Mutating a minibinder against an actinomycete cutinase family protein

The target is a cutinase family protein from Actinomycetes.

Target sequence: MYSALQKKITGKTLSSYKVNYPADLSLTSAAQGNTDLVNHVKSQAAACPNQRFILVGYSQGANVVDNSIGISSAGAVVGSPIVATIPAALEPRVAAVLLFGNPIRAIGKSVTGTYQSRTIDFCAKGDPVCENGGGDVGAHLGYTANADAAATFAAGKV

Starting binder sequence: VQVLEVDDDAFRLLMRRYYDDDGRYVGRILVVEDADDDDPDSEAYIYVYVDGEAHRYRSRLGRLRRDLEALRRRYGLPKPEEVSYYRFRR

The two are predicted to dock like this:
């Protein structure tokens, strides 16, 4: 995803941060990711008054992003309850949200509210993680095909 | 501008779909398990989809076969017609 963003976003300094969490099936994995993401946003926003963010979440990582922007992933595949949210004062610092294989979609949920217009959500046809009744488990690995479209969307937000 | 990346580690998906005697779809079971862990105590999740509802159960890799059969019987699901298996890696 990052290299596609570099190609589309010119004239701005880009950097990346990988959210530090287990990314496994433990009961605390998504909660650790949720905590790390929110703490990182707070720290960076405090240190850098003009810092803006693009949030990128894949699979369980989409659950982490959902929780961090106030949309509970509880009940979704590999989902968990919210343990932290980006403070309302910092919401304008989040320029875009890019979601791939987002598990809350399979339970009829999506990003709503102030983040809705800044979010693009990709669910491959047949992906059982994000599509209720999905029959193609291999579809969950095909999201590199969406990288260019996601980068174009994000470039329009920065 | 900083890109915050929230990736996921590889895990395996196994899916069984169930059909009645007329060939009509009646439900499915999705299993999520660790991709590279053969430890029988490794965690697994079983999601049973019947009557438009999803039910989540915790299992272990070493109990998965027994737990799947128990859940199939509990929900009155007929013999499985299809199993899909796929592993995710970083």
């Amino acid at each position: 995803m990052y290299s596609a963003l570099q190609k589309k976003i010119t004239g701005k300094t880009l950097s990346s941060y990988k959210v530090n969490y287990p990314a496994d099936l433990s009961l605390t994995s998504a909660a650790q990711g949720n905590t790390d993401l929110v703490n990182h946003v707070k720290s960076q926003a405090a240190a850098c008054p003009n810092q803006r963010f693009i949030l990128v979440g894949y699979s369980q990582g989409a659950n982490v992003v959902d929780n961090s922007i106030g949309i509970s992933s509880a009940g979704a595949v590999v989902g968990s309850p919210i343990v932290a949210t980006i403070p309302a004062a910092l919401e304008p610092r989040v320029a875009a949200v890019l979601l791939f294989g987002n598990p809350i979609r399979a339970i009829g949920k999506s990003v709503t509210g102030t983040y809705q217009s800044r979010t693009i959500d990709f669910c491959a046809k047949g992906d059982p993680v994000c599509e209720n009744g999905g029959g193609d488990v291999g579809a969950h690995l095909g999201y590199t095909a969406n990288a260019d479209a996601a980068a174009t969307f994000a470039a329009g937000k920065v | 501008v900083q890109v915050l990346e929230v990736d996921d580690d590889a895990f395996r998906l196994l899916m069984r779909r169930y059909y009645d005697d007329d060939g009509r779809y009646v439900g499915r079971i999705l299993v999520v398990e660790d991709a590279d862990d053969d430890d029988p105590d490794s965690e697994a999740y079983i999601y049973v989809y019947v009557d438009g509802e999803a039910h989540r159960y915790r299992s272990r890799l070493g109990r998965l076969r027994r737990d799947l059969e128990a859940l199939r019987r509990r929900y009155g699901l007929p013999k499985p017609e299809e199993v899909s298996y796929y592993r995710f890696r970083r």

Nothing was measured in a lab, so every structure and effect below is a computational prediction.

1. The first variant was p.Arg58Phe/p.Tyr85His/p.Phe88Arg. Binder Arg58 lay against target Leu27, Tyr85 grazed target Val137, and Phe88 met target Leu141. Its predicted association with the target was on par with the running best, the starting design, which stayed. Phe58 and His85 made no lasting contacts, while Arg88 touched target Tyr58 and Leu141. Arginine's long aliphatic stem may have stood in for the ring.

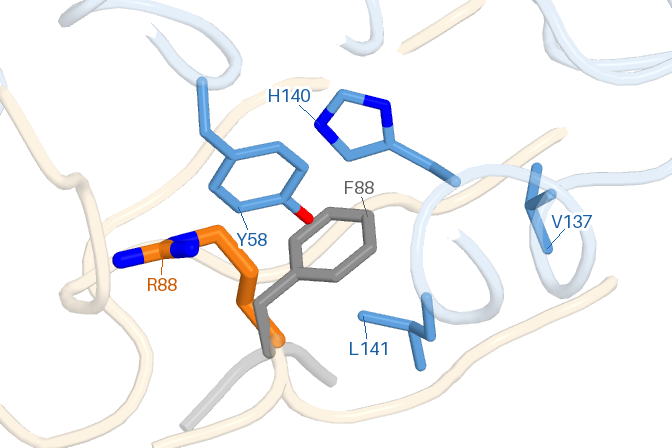
The p.Phe88Arg site with target Tyr58, Val137, His140 and Leu141, with the old side chain gray, the new one orange and target residues blue. Only one of the repeated predictions is pictured each time, with dashes for its possible hydrogen bonds; the text follows the consensus of the predictions, so the two can differ.

2. In p.Asp9Asn/p.Glu33Leu/p.Tyr45Phe, the original loop residue Asp9 shared a backbone hydrogen bond with target Ala23. Glu33 brushed target Leu25, and Tyr45 brushed Leu25 and Leu27. Predicted affinity seemed the same, so the running best stood. Asn9 hydrogen-bonded to the backbone of target Pro22 and Ala23, and Phe45 settled against both leucines, but binder Leu13 lost target Val129. These small shifts may have cancelled out.

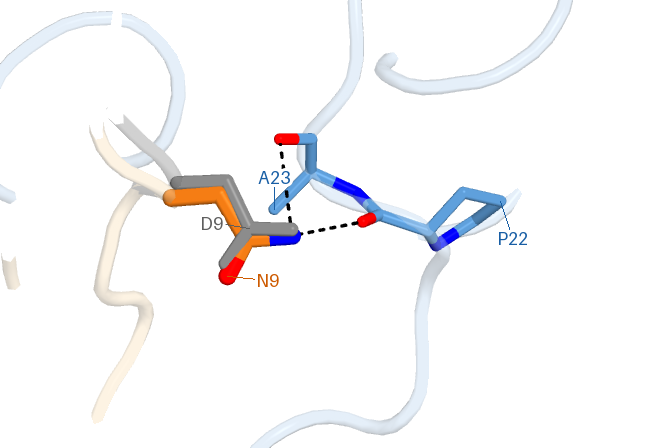
The p.Asp9Asn site with target Pro22 and Ala23.

3. Next came p.Asp7Glu, in the binder's first strand, where Asp7 hydrogen-bonded through its backbone to target Tyr21. Modeling suggested that the binder retained its affinity, and the mutation was not kept. Glu7 preserved that bond and added a salt bridge to target Lys18. Such pairs often yield little when they must compete with water.

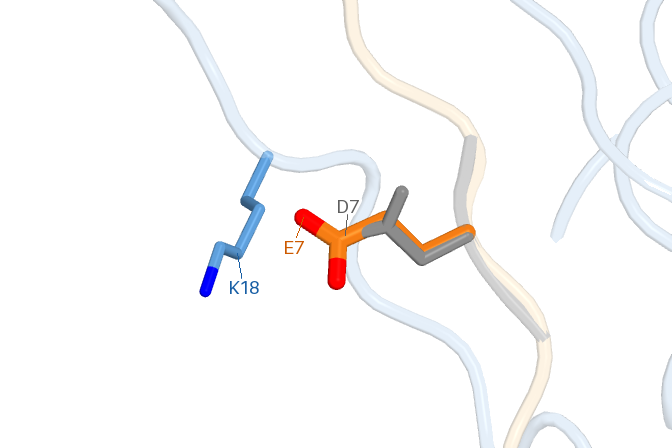
The p.Asp7Glu site with target Lys18.

4. The mutation p.Val6Glu changed a first-strand residue nestled among target Val19, Tyr21, Gly61, Val64 and Val65, its backbone paired with Val56 and Tyr58. The predicted verdict was a loss. The variant could not be placed reliably on the target and was dropped. Burying a carboxylate in this largely nonpolar pocket probably cost too much.

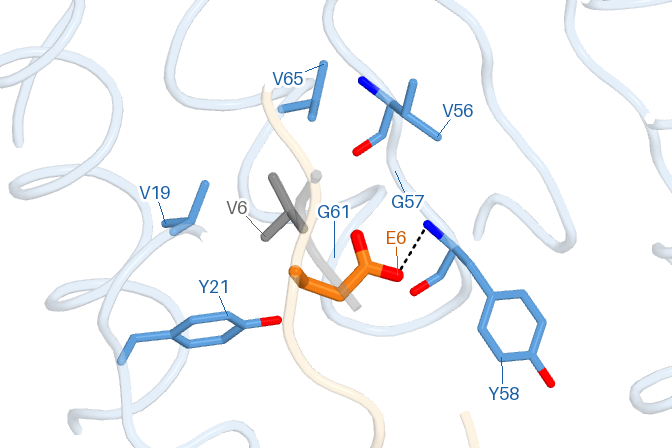
The p.Val6Glu site with target Val19, Tyr21, Gly61 and Val65.

5. In p.Val3Ile/p.Asp8Asn/p.Phe88Trp, binder Val3 had sat among target Tyr2, Leu5, Leu14, Ser16 and Ile54. Asp8 had touched target Tyr58 and hydrogen-bonded to Ser59 and Gln60, and Phe88 had met Leu141. The mutations seemed to leave predicted affinity where it was, and none was kept. Ile3 held the same neighbors except Leu14, Asn8 lost the hydrogen bonds, and Trp88 had no stable partner. Apparently neither those bonds nor the contact at 88 was essential.

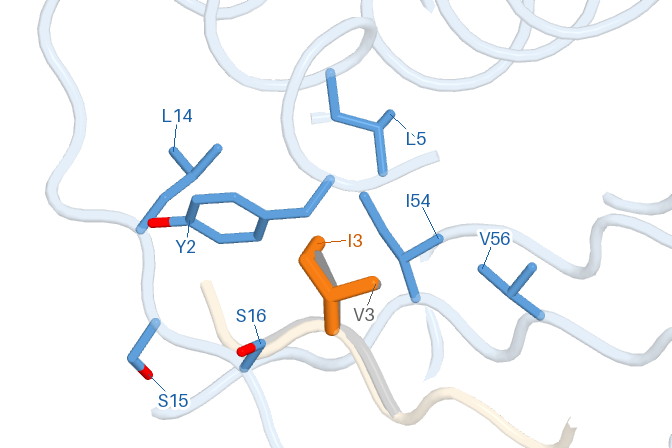
The p.Val3Ile site with target Tyr2, Leu5, Leu14 and Ile54.

6. The mutation p.Asp8Pro replaced that same aspartate, in the loop after the first strand, beside target Tyr58, Ser59 and Gln60. The variant's predicted association was favored, and it became the running best. Pro8 rested on Tyr58 and Ser59 without the hydrogen bonds. Since asparagine had also shed those bonds with no net gain, proline's restriction of the backbone seemed the likelier benefit, perhaps by presetting the turn.

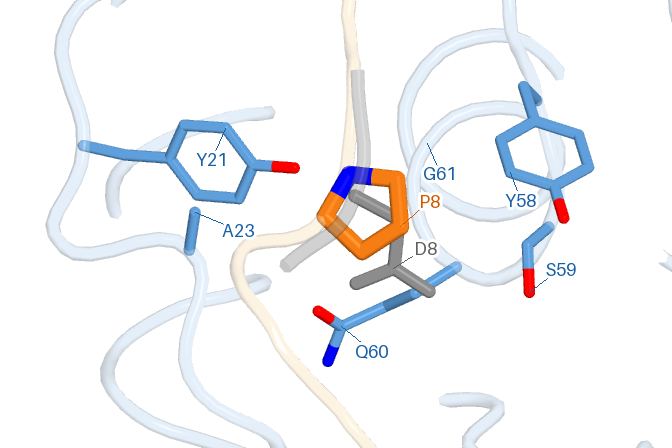
The p.Asp8Pro site with target Tyr58, Ser59 and Gln60.

7. Then came p.Met15Leu/p.Asp34Pro/p.Arg58Glu/p.Tyr86Ala. Binder Met15 touched target Pro128 and Val137, Asp34 skimmed Asp24 and Leu25, Arg58 now had no regular partner, and Tyr86 touched Val137 and Leu141. Predicted affinity appeared much higher, and all four were carried forward. Leu15 met target Gly135 and Val137, Ala86 kept the tyrosine's partners, and Pro34 and Glu58 made little or no contact. Binder Arg28 also gained a hydrogen bond to target Asn132, and Leu30 reached Val77. Smaller side chains may have let the sheet seat better, though no single mutation could be credited.

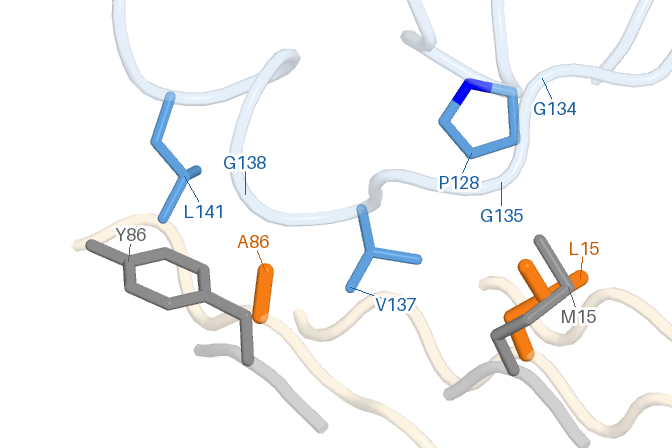
The p.Met15Leu and p.Tyr86Ala sites with target Pro128, Gly135, Val137 and Leu141.

8. In p.Glu43Pro/p.Tyr45Arg/p.Ser84Gln, the original Glu43 touched target Ser26, Tyr45 touched Leu25 and Ser26, and Ser84 only grazed Val137. Modeling suggested that the binder gained affinity, making this the running best. Pro43 covered target Leu25 and Ser26, Arg45 hydrogen-bonded to their backbone, and Gln84 bonded to the backbone of Gly135 and Val137. Long polar side chains plausibly suited these exposed main-chain groups, but the mutations were not tested separately.

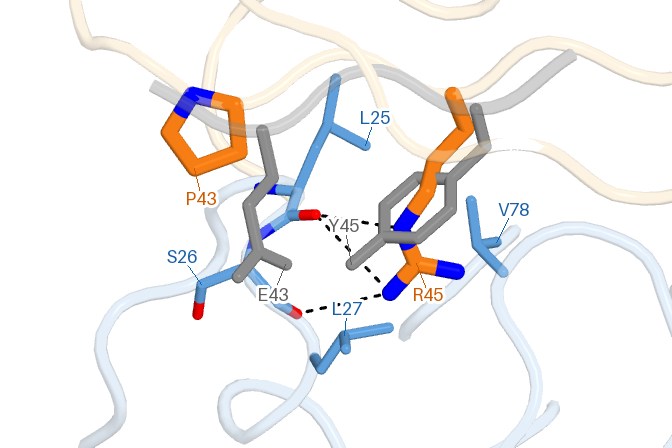
The p.Tyr45Arg and p.Glu43Pro sites with target Leu25, Ser26, Leu27 and Val78.

9. The mutation p.Pro8Arg replaced the loop proline resting on target Tyr58. The predicted verdict was a large loss, so proline stayed. Arg8 still touched Tyr58 and reached Ser59, but binder Phe11 lost its contact with target Tyr58. A looser turn carrying a bulky charge may have unsettled the neighboring residues.

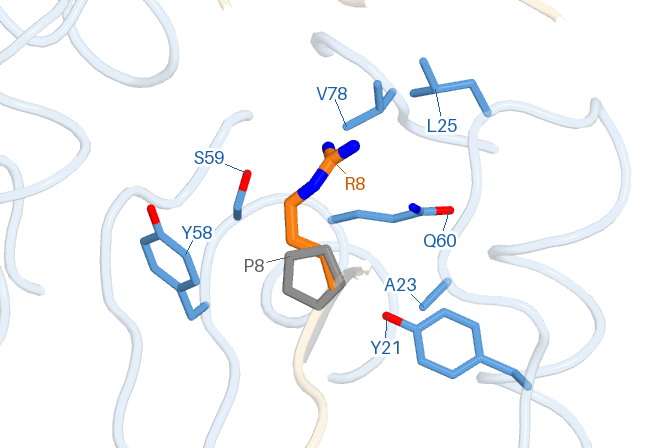
The p.Pro8Arg site with target Tyr58, Ser59 and Gln60.

10. In p.Asp9Ala/p.Phe11Val/p.Glu82Ser, binder Asp9 had paired with the backbone of target Ala23, Phe11 in the second strand had lain against target Tyr58 and His140, and Glu82 had no consistent contact. The mutations seemed to leave predicted affinity much lower and were discarded. No dependable binding arrangement emerged. Removing the ring at 11 was a plausible cause, though the other changes could have contributed.

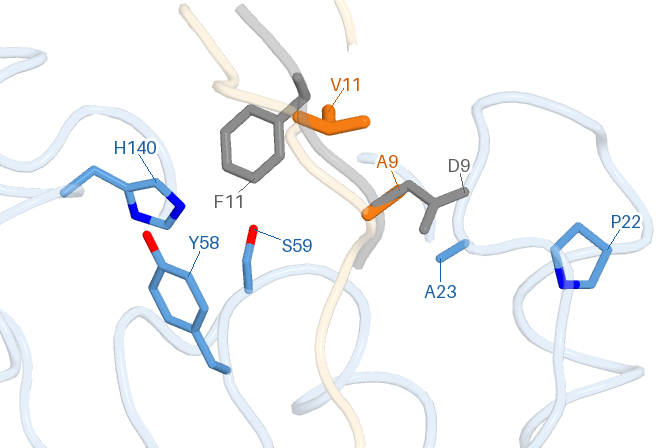
The p.Phe11Val and p.Asp9Ala sites with target Ala23, Tyr58 and His140.

11. The next variant was p.Leu4Asp/p.Glu33Lys/p.Tyr47Thr/p.Phe88Glu. Binder Leu4 sat among target Tyr17, Leu37, His40, Phe53 and Leu55, and Glu33 brushed Leu25. Tyr47 touched target Val77 and bonded to the Val78 backbone, while Phe88 met Tyr58 and Leu141. Predicted association was strongly disfavored relative to the running best, which remained. Asp4 kept the strand pairing and hydrogen-bonded to His40 but lost Phe53 and Leu55. Thr47 scarcely reached Val77, Glu88 lost its partners, and Lys33 changed little. A charge in the leucine's greasy pocket was the leading suspect, but was not tested alone.

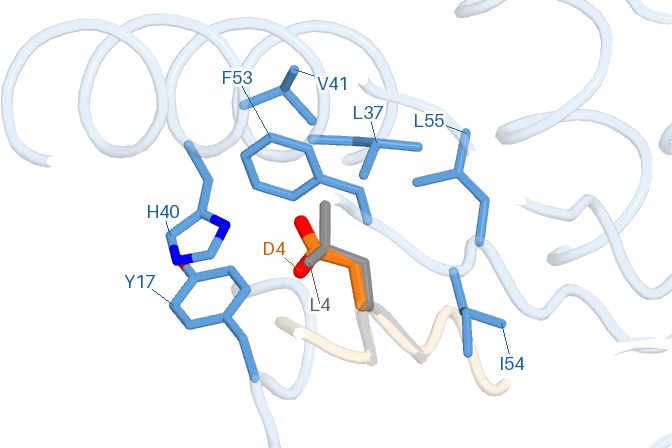
The p.Leu4Asp site with target Tyr17, Leu37, His40, Phe53 and Leu55.

12. The mutation p.Arg28Gln shortened a third-strand side chain that hydrogen-bonded to target Asn132. Predicted affinity appeared lower, and arginine was retained. Gln28 instead touched target Gly133 and bonded to the Gly134 backbone. Binder Phe11 shifted from target Tyr58 and His140 to Asp24 and Leu25, and Leu13 lost Val129. Arginine's reach may have helped keep the sheet in position.

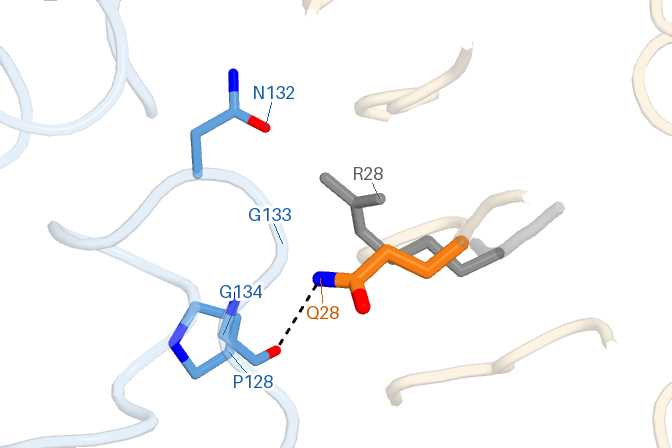
The p.Arg28Gln site with target Asn132, Gly133 and Gly134.

13. With p.Phe11Arg, the binder ring lying against target Tyr58 and His140 was replaced on its own. Modeling suggested that the binder lost much of its affinity, so the mutation was dropped. Arg11 turned toward target Asp24 and Leu25, hydrogen-bonding to Gln60 and the backbone of Ala23 and Asp24. Binder Gln2, Val3 and Leu13 also lost contacts. The new polar bonds apparently could not replace the aromatic packing, which also fitted the result for the Val11 variant.

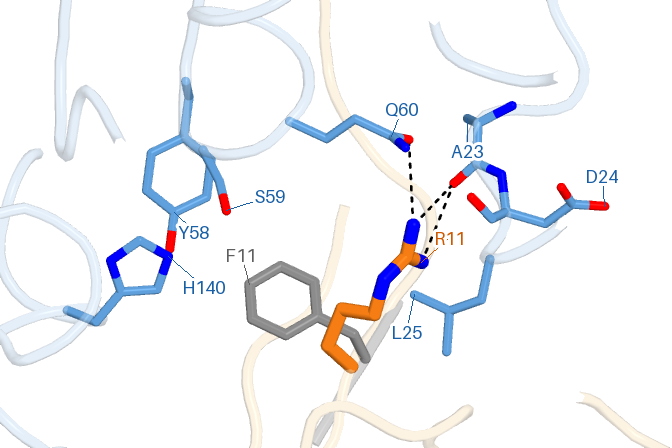
The p.Phe11Arg site with target Ala23, Asp24, Tyr58, Gln60 and His140.

14. In p.Gln2His/p.Asp7Glu/p.Pro78Arg/p.Ala86Tyr, binder Gln2 had touched target Ser16, Tyr17 and Phe53 and hydrogen-bonded to His40. Asp7 had bonded to target Tyr21, Pro78 had no persistent contact, and Ala86 had met Val137 and Leu141. The predicted verdict was a large loss, and nothing was kept. His2 held the His40 bond and added one to Ser15 but left Tyr17. Glu7 kept its backbone bond, Arg78 found no partner, and Tyr86 lost Val137, while binder Phe11 lost target Tyr58. Since Glu7 had been neutral earlier, suspicion fell on the others, including the restored bulk at 86.

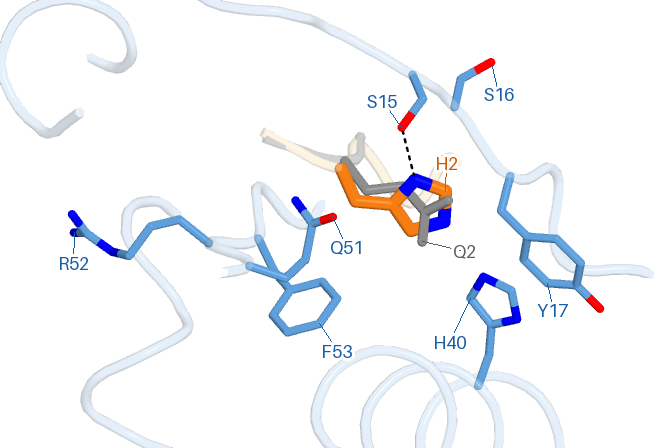
The p.Gln2His site with target Ser15, Tyr17, His40 and Phe53.

15. The mutation p.Glu81Val altered a binder loop residue with no sustained target contact. It seemed to leave predicted affinity much lower and was not adopted. The variant had no well-defined position on the target. Contacts did not explain this, though valine may have disturbed the binder's own fold.

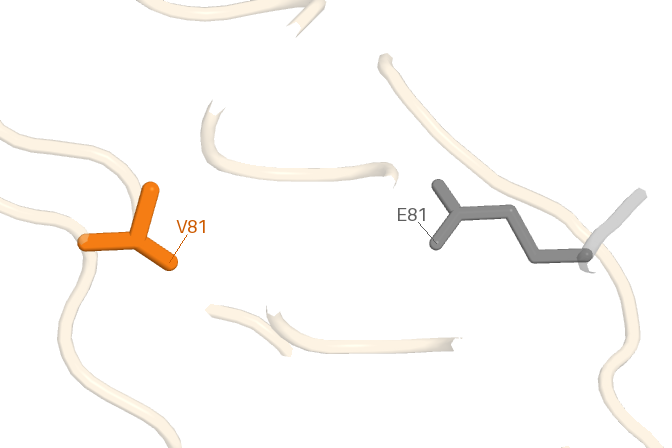
The p.Glu81Val variant laid onto the earlier design's pose, with no target residue close enough to be drawn.

16. The mutation p.Tyr49Asn changed a fourth-strand residue that lightly touched target Val77. Predicted association was disfavored relative to the running best, so tyrosine stayed. Asn49 made no lasting contact, and binder Arg28 lost its hydrogen bond to target Asn132. The ring may have mattered by supporting nearby binder side chains.

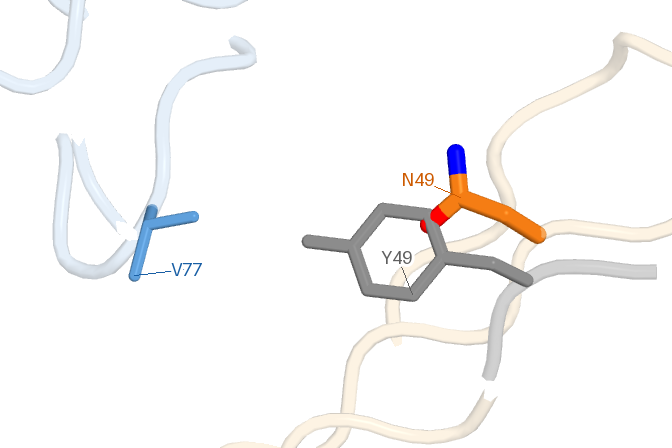
The p.Tyr49Asn site with target Val77.

The best design overall was variant 8, carrying p.Asp8Pro/p.Met15Leu/p.Asp34Pro/p.Glu43Pro/p.Tyr45Arg/p.Arg58Glu/p.Ser84Gln/p.Tyr86Ala. Its interface was modelled with confidence, and its predicted binding was far better than the starting design's.

Final binder sequence: VQVLEVDPDAFRLLLRRYYDDDGRYVGRILVVEPADDDDPDSPARIYVYVDGEAHRYESRLGRLRRDLEALRRRYGLPKPEEVQYARFRR

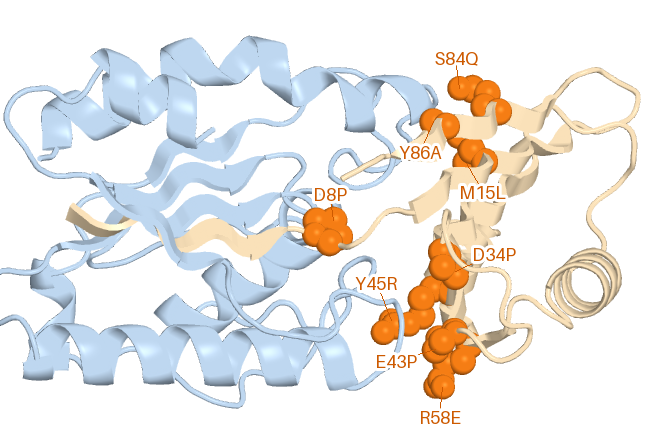
The whole final complex, with the target pale blue, the binder pale orange and side chains that differ from the start as orange spheres.

The predictions favored a binder whose first strand slotted into the target's sheet, pairing with target residues 13–21 on one side and 52–58 on the other. Its pockets suited aliphatic side chains: valine or isoleucine at binder position 3, leucine at 4 and valine at 6. Just beyond, the predictions favored proline at 8 and phenylalanine at 11, against target Tyr58 and His140.

Around that core, they favored Arg28 reaching target Asn132, with Tyr49 retained. Other binder residues were favored only as groups: compact Leu15 and Ala86 near target Val137, Pro43 beside target Leu25, and long hydrogen-bond donors at 45 and 84 facing loop backbone. Binder positions 7 and 88 tolerated some substitution.

The changes to avoid, by these predictions, were an acid at binder position 6 and probably 4, arginine at 8, loss of the ring at 11 or 49, glutamine at 28 and valine at 81. Extra polar contacts did not compensate when the nonpolar anchors were given up.